# A nanobody against the molybdopterin synthase sulfur carrier subunit

The target was the molybdopterin synthase sulfur carrier subunit from Euryarchaeota. Its site comprised an exposed strand, a neighboring helix bearing acidic side chains, and the adjoining loops.

Target sequence: MSVKIRFFARFRELLGTDVLATPAPGMTLSGLVKDVAGENKEGYDAIFDEQGAFREFVILMRNTKRVDTADAEKILVTDGDEVAVFPPVAGG

Starting nanobody: QLQLVESGGGLVQAGGSMRLSCAASRNIINYWVGWHRQAPGKQRELVAKIGPRVILYADSVKGRFTISRDNTKNTVYLQMNSLKVEDTAVYYCAAVEYLGSRPYWGQGTQVTVSS

Backbone model:
Amino acid sequence: MSVKIRFFARFRELLGTDVLATPAPGMTLSGLVKDVAGENKEGYDAIFDEQGAFREFVILMRNTKRVDTADAEKILVTDGDEVAVFPPVAGG
Amino acid sequence: QLQLVESGGGLVQAGGSMRLSCAASRNIINYWVGWHRQAPGKQRELVAKIGPRVILYADSVKGRFTISRDNTKNTVYLQMNSLKVEDTAVYYCAAVEYLGSRPYWGQGTQVTVSS
Repeated sequence: MSVKIRFFARFRELLGTDVLATPAPGMTLSGLVKDVAGENKEGYDAIFDEQGAFREFVILMRNTKRVDTADAEKILVTDGDEVAVFPPVAGG
Repeated sequence: QLQLVESGGGLVQAGGSMRLSCAASRNIINYWVGWHRQAPGKQRELVAKIGPRVILYADSVKGRFTISRDNTKNTVYLQMNSLKVEDTAVYYCAAVEYLGSRPYWGQGTQVTVSS
């Protein structure tokens, strides 16, 4: 299974460039982002709050479609998925 | 304190193969461990890394390089196939505990790919 994951703007600065992920079977969309971001505590903390939920206004995209972050723990990643994580675009 | 020691680098002809090893001084089960490389005049870049449940590859090496881990030996391997001259770099092993903030780095091993 291969999933592309991208972090943008300040998330890219903290967590790095485009990567191809090979997640374990049964990985959820939120689980994938948590695992990848968990390499860098500062990057993880920029995306997730202390309860492990996505912070307000984090934009999560799957295959060019925006996903409600509240649903991300219920969505399984599949082969060929492209996942993108953006901070809010306010301010430039 | 975690120490990382790279080995396996050297000179290889383009199209050839080479395997790098990164031996850790202790258990690495809950770590992201991986390889970065730095070519002369370029910034250090991710090559591949392996976490508890996820493997990551840079686009430039997908299909040619394979990362693996043997937790019983506290060692991470990078198998490099179909090597190109542009793969020439110093390869560094790096490790960060999941949700940790302190990266650990090896001293690096030179990989030179000749045409």

None of these binders was made or assayed; all structures and binding effects were computed. Numbering runs sequentially along each chain rather than following an antibody scheme.

## The CDR2 strand and CDR3 loop

The first candidate put threonine in place of Ile55, in the binding loop CDR2, whose backbone hydrogen-bonded to that of target Thr22. Predicted binding was essentially unchanged, and isoleucine stayed. The bond persisted, as suits a contact made without the side chain.

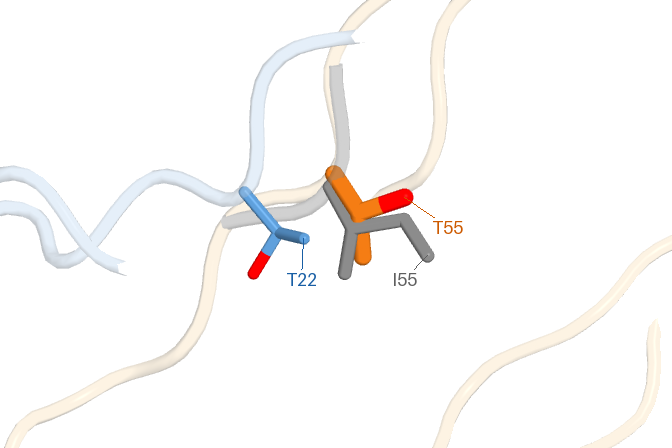
Threonine in place of Ile55 beside target Thr22, with the old side chain gray, the new one orange and the target blue. Each close-up shows one of several predicted models, with close polar atoms joined by dashes; the text goes by what most predictions agree on, which may be fewer bonds.

Next came glutamine in place of Tyr57, asparagine in place of Val96 and serine in place of Gly100. Tyr57 and Gly100 had made backbone bonds to target Leu20 and Lys41, respectively, while Val96 touched target Glu39. The combination was predicted to strengthen binding and became the best design so far. Gln57 kept its bond, Ser100 only grazed the target, and Asn96 hydrogen-bonded to the Glu39 backbone. That new bond may have helped, but no edit was isolated.

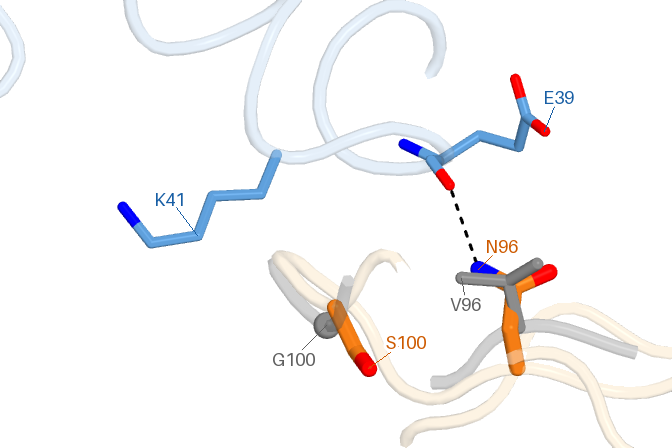
Serine in place of Gly100 and asparagine in place of Val96, with target Glu39 and Lys41.

In CDR3, Leu99 bonded to the backbone of target Gly38 and rested against target Tyr44. Glutamine in place of Leu99 was predicted to weaken binding. Both contacts survived, leaving the loss unexplained.

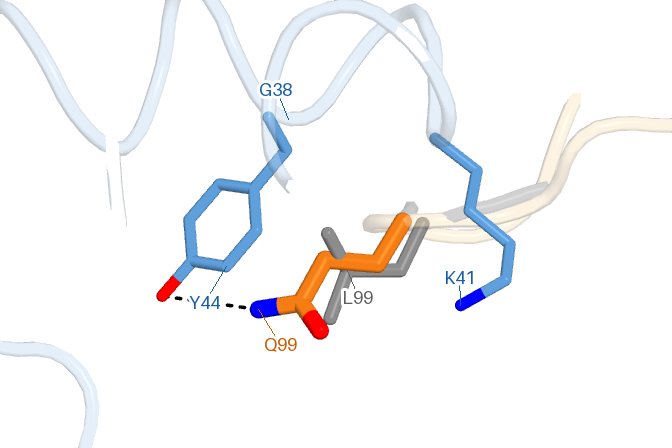
Glutamine in place of Leu99, with target Gly38, Lys41 and Tyr44.

## Along the target helix

The next candidate had glutamine in place of Arg53, which bonded to the backbone of target Ala24, touched Met27 and formed a salt bridge with Asp35. This edit was predicted to weaken binding. Only the backbone bond remained, suggesting that arginine's reach or charge mattered.

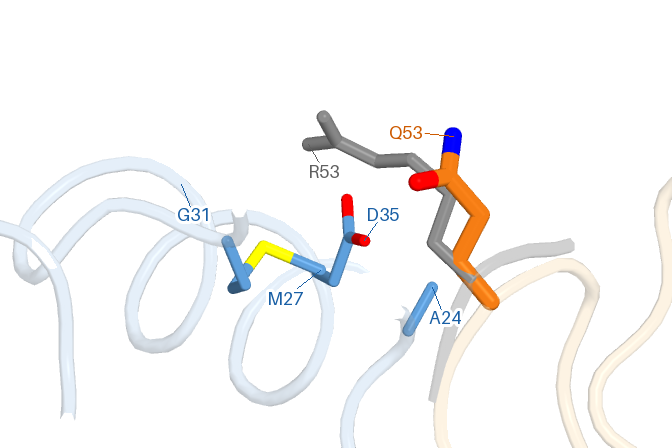
Glutamine in place of Arg53, with target Ala24, Met27 and Asp35.

Tyrosine in place of Trp32, phenylalanine in place of Leu56 and aspartate in place of Asn96 came together. Trp32 had contacted target Asp35 and Glu39; Leu56, target Val19, Ala21 and Val36; and Asn96, the Glu39 backbone. The set was predicted to weaken binding. Tyr32 preserved its contacts, Phe56 traded Val36 for Glu39, and Asp96 brought a negative charge near Glu39. Repulsion was one plausible cause.

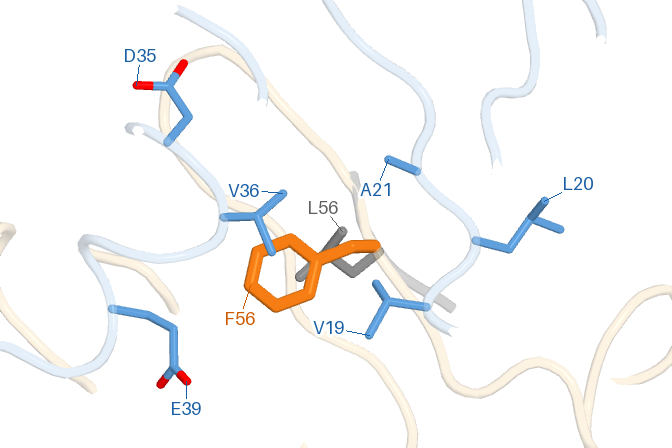
Phenylalanine in place of Leu56, with target Val19, Ala21, Val36 and Glu39.

Lysine in place of Arg53 offered a different positive group at the salt bridge to target Asp35. The predicted effect was to weaken binding. Lysine retained the contacts with target Ala24 and Met27 but missed the bridge, so charge alone seemed insufficient here.

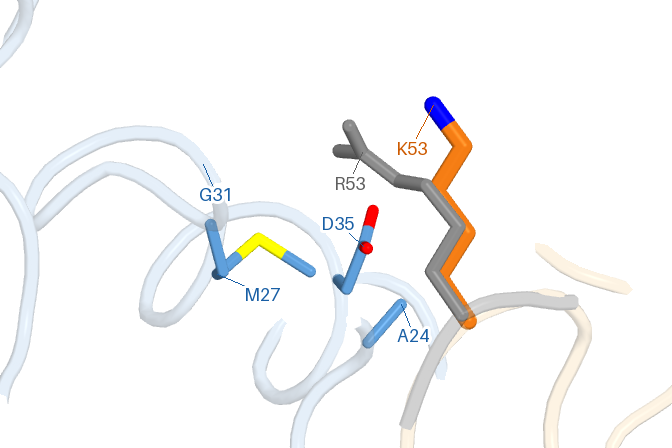
Lysine in place of Arg53, with target Ala24, Met27 and Asp35.

Another candidate combined lysine in place of Trp32, serine in place of Val54 and glutamine in place of Leu99. Trp32 had lain against target Asp35 and Glu39; Val54 against target Pro23, Leu32 and Asp35; and Leu99 against target Gly38 and Tyr44. These edits were predicted to strengthen binding, and all were carried forward.

Lys32 formed salt bridges with both acids, Ser54 hydrogen-bonded to Asp35, and Gln99 had no lasting contact. The binder's His36, Leu46 and Lys49 gained contacts with Glu39, although its Arg53 lost the Asp35 bridge. Charged and polar partners probably suited the acids better than hydrophobic ones had, though the individual contributions were not separated.

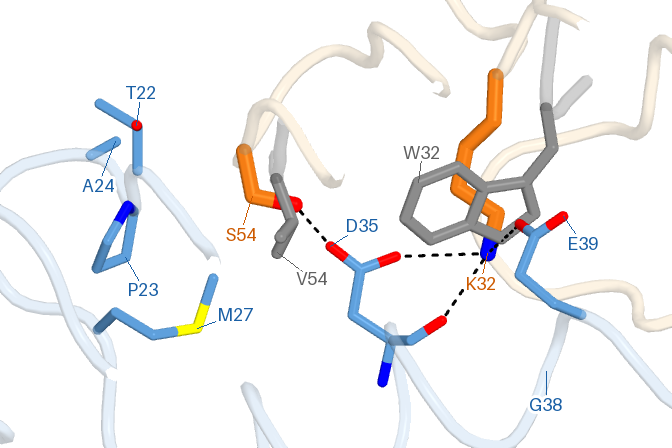
Serine in place of Val54 and lysine in place of Trp32, with target Pro23, Asp35 and Glu39.

The binder's Lys49 formed a salt bridge with target Glu39. Asparagine in place of Lys49 was predicted to weaken binding greatly. It still hydrogen-bonded to Glu39, but a short, neutral amide was apparently a poor substitute for a charge pair.

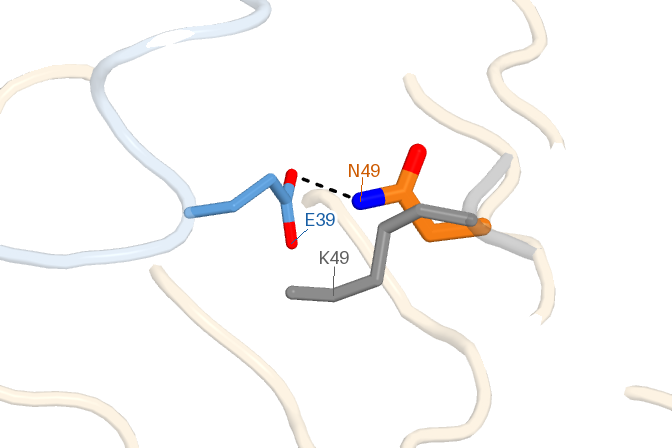
Asparagine in place of Lys49, with target Glu39.

Three starting residues then returned: tryptophan in place of Lys32, valine in place of Ser54 and tyrosine in place of Gln57. The outgoing residues had engaged both target acids, Asp35 alone and the target Leu20 backbone, respectively. Together, the edits were predicted to weaken binding sharply. Val54 regained hydrophobic contacts, Tyr57 kept the backbone bond and binder Arg53 recovered its bridge. These seemingly could not offset the lost bonds from Lys32 and Ser54.

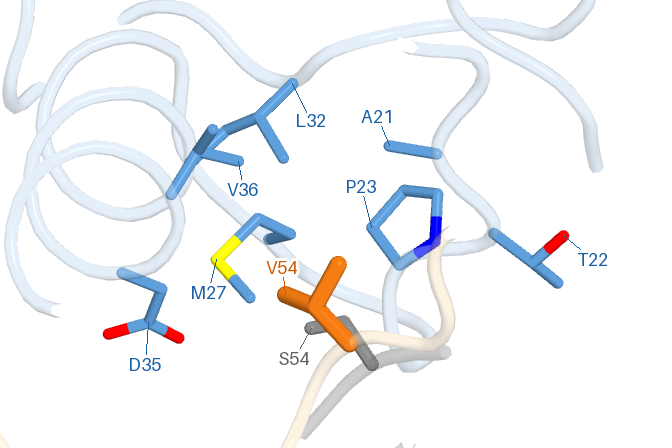
Valine in place of Ser54, with target Ala21, Pro23, Leu32 and Asp35.

Histidine in place of Lys32 changed only the residue bridging target Asp35 and Glu39. This alone was predicted to weaken binding substantially. Histidine, shorter and mostly uncharged, merely brushed Asp35, supporting a major role for lysine's salt bridges.

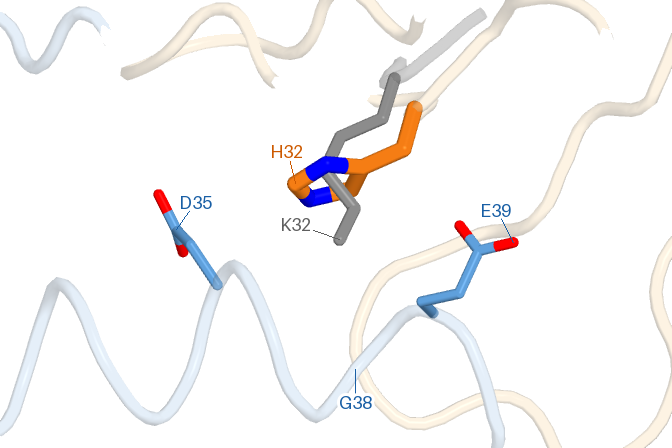
Histidine in place of Lys32, with target Asp35 and Glu39.

## Across the strand and helix

One CDR2 candidate carried tryptophan in place of Arg53, arginine in place of Ile55 and valine in place of Leu56. Arg53 and Ile55 had bonded to the backbones of target Ala24 and Thr22, while Leu56 covered target Val19, Ala21 and Val36. The edits were predicted to weaken binding severely. The nanobody could not be placed reliably, so the cause remained uncertain.

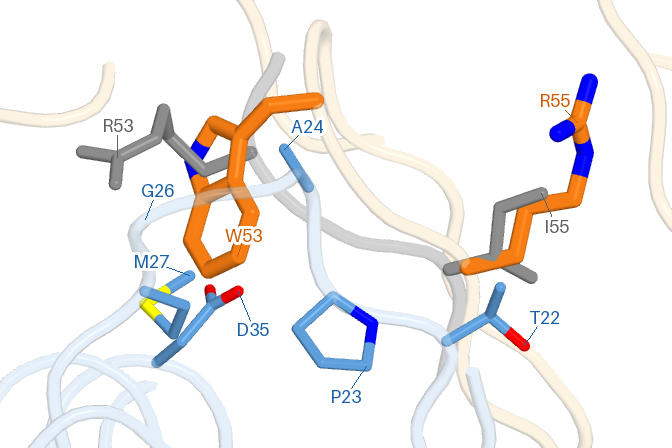
Tryptophan in place of Arg53 and arginine in place of Ile55, overlaid on the earlier pose near target Thr22, Ala24 and Met27.

Next were tryptophan in place of Lys32, tyrosine in place of Gln57 and threonine in place of Asn96. Lys32 had bridged the target acids, Gln57 had bonded to target Leu20, and Asn96 by now only skimmed target Gly38 and Glu39. The combination was predicted to weaken binding considerably. The nanobody shifted, with Trp32 against Glu39, Thr96 bonded to that residue's backbone and Tyr57 lacking a stable partner. Losing the lysine's bridges probably contributed.

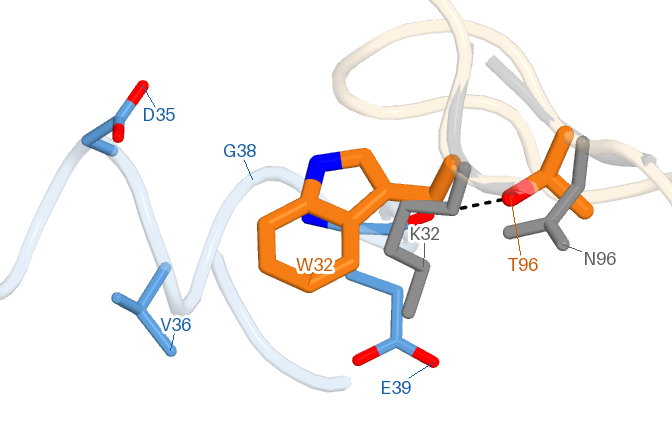
Tryptophan in place of Lys32 and threonine in place of Asn96 near target Asp35 and Glu39, with the old binder overlaid on the new pose.

Phenylalanine in place of Lys32, isoleucine in place of Ser54 and tyrosine in place of Gln57 changed the partners of target Asp35, Glu39 and Leu20. This set was predicted to weaken binding by a wide margin. Phe32 scarcely reached Asp35, Ile54 lay against target Ala21, Pro23 and Asp35, and Tyr57 kept the backbone bond. Hydrophobic contact again appeared a poor exchange for polar bonds.

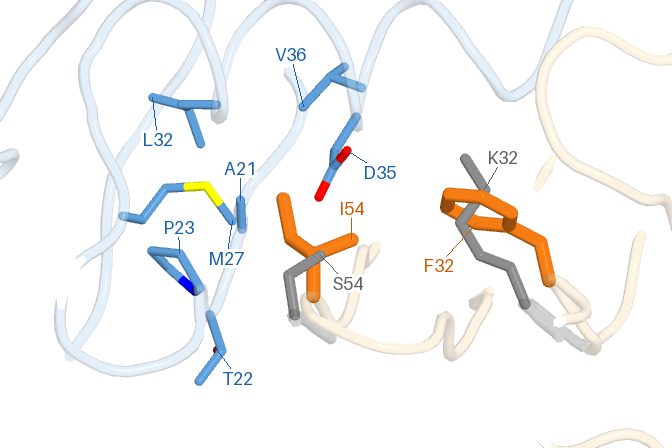
Isoleucine in place of Ser54 and phenylalanine in place of Lys32, with target Ala21, Pro23 and Asp35.

## The helix end and surrounding contacts

Leucine in place of Pro103 altered a CDR3 residue with no consistent target contact. The edit was predicted to strengthen binding and joined the best design so far. Leu103 settled against target Glu39, and binder Ser101 gained contact with target Tyr44. Leucine's reach, or release of proline's backbone constraint, may have improved the fit.

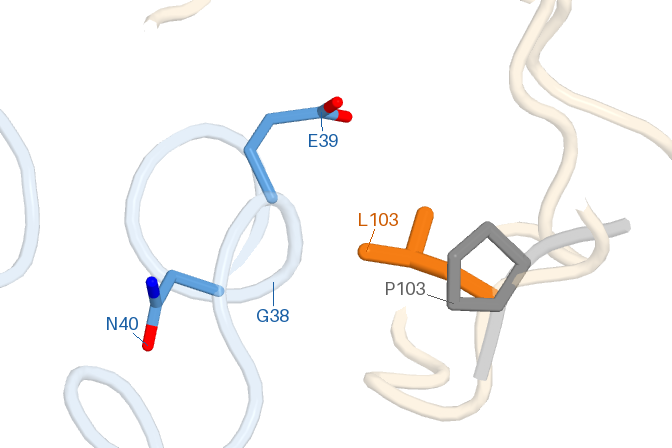
Leucine in place of Pro103, with target Gly38, Glu39 and Asn40.

Glutamate in place of Lys32, threonine in place of Ser54 and valine in place of Tyr98 each replaced a residue touching target Asp35. They were predicted to weaken binding greatly. No dependable pose emerged, so repulsion between Glu32 and the target acids was only a plausible explanation.

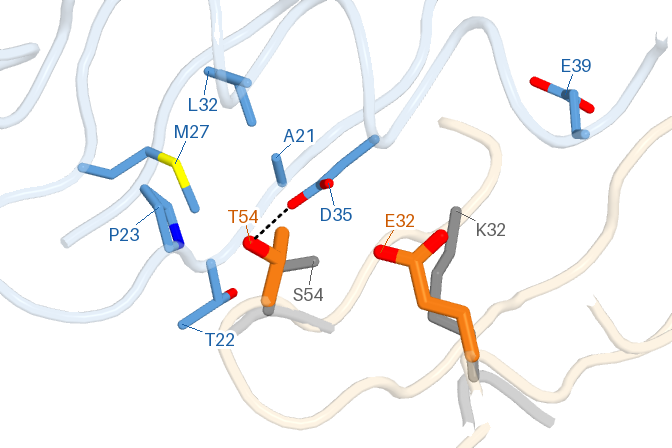
Threonine in place of Ser54 and glutamate in place of Lys32, with target Asp35 and Glu39.

A CDR3 candidate had asparagine in place of Tyr98, glycine in place of Ser101 and isoleucine in place of Leu103. Tyr98 had touched target Asp35; Ser101, target Gly38, Lys41 and Tyr44; and Leu103, target Glu39. These edits were predicted to weaken binding. Ile103 held its contact, but the smaller Asn98 and Gly101 lost theirs, perhaps outweighing new Tyr44 contacts from binder Gln99 and Ser100.

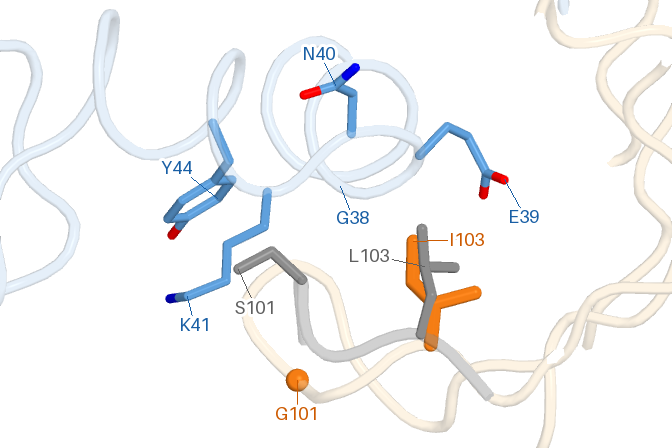
Isoleucine in place of Leu103 and glycine in place of Ser101, with target Gly38, Glu39, Lys41 and Tyr44.

Tryptophan in place of Lys32, tyrosine in place of Gln57 and proline in place of Leu103 replaced residues contacting both target acids, target Leu20 and target Glu39, respectively. This reversion was predicted to weaken binding sharply. No trustworthy pose was available to explain it, although the result agreed with the separate edits at binder positions 32 and 103.

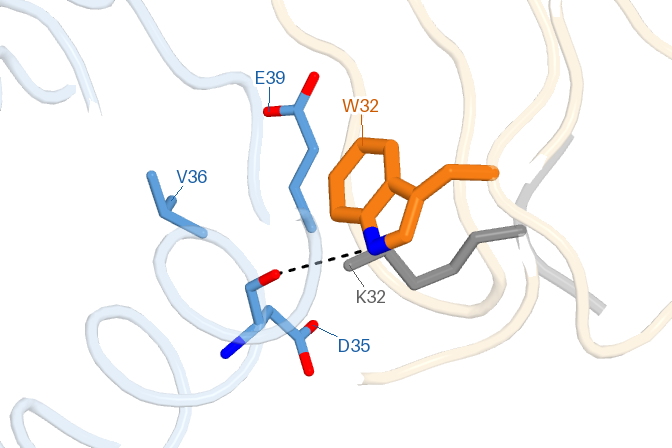
Tryptophan in place of Lys32, with target Asp35, Val36 and Glu39.

## The whole interface

The best design overall was the candidate that introduced Leu103, which also inherited Lys32, Ser54, Gln57, Asn96, Gln99 and Ser100. Together, these edits were predicted to strengthen binding greatly over the start, with a confidently modelled interface.

Final nanobody: QLQLVESGGGLVQAGGSMRLSCAASRNIINYKVGWHRQAPGKQRELVAKIGPRSILQADSVKGRFTISRDNTKNTVYLQMNSLKVEDTAVYYCAANEYQSSRLYWGQGTQVTVSS

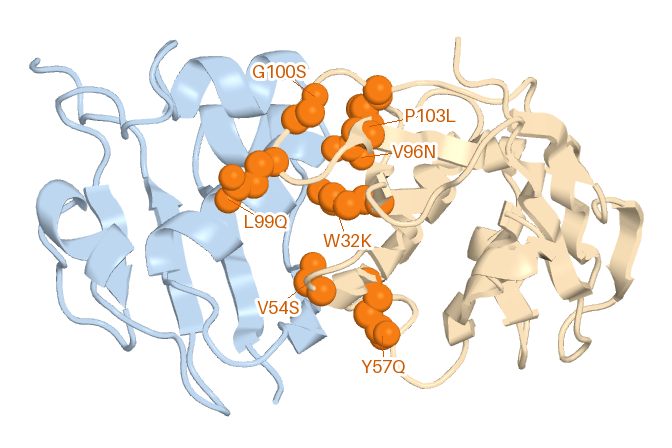
The final complex, with the target pale blue, the binder pale orange and side chains that differ from the start as orange spheres.

The predictions favored long, positive side chains facing target Asp35 and Glu39, supplied by binder Lys32 and Lys49. They also favored leucine over proline at binder position 103, and arginine at 53, although that position was isolated only before its salt bridge disappeared. Small, polar Ser54, hydrophobic Leu56, and the CDR3 residues Tyr98 and Ser101 had support only from grouped edits. Binder residues 53, 55, 57 and 59 held the target strand and its flanks through backbone bonds. The computed results argued for preserving that pairing and avoiding aromatic residues at 32, a short neutral residue at 49 and, more tentatively, negative charges beside the target's acids.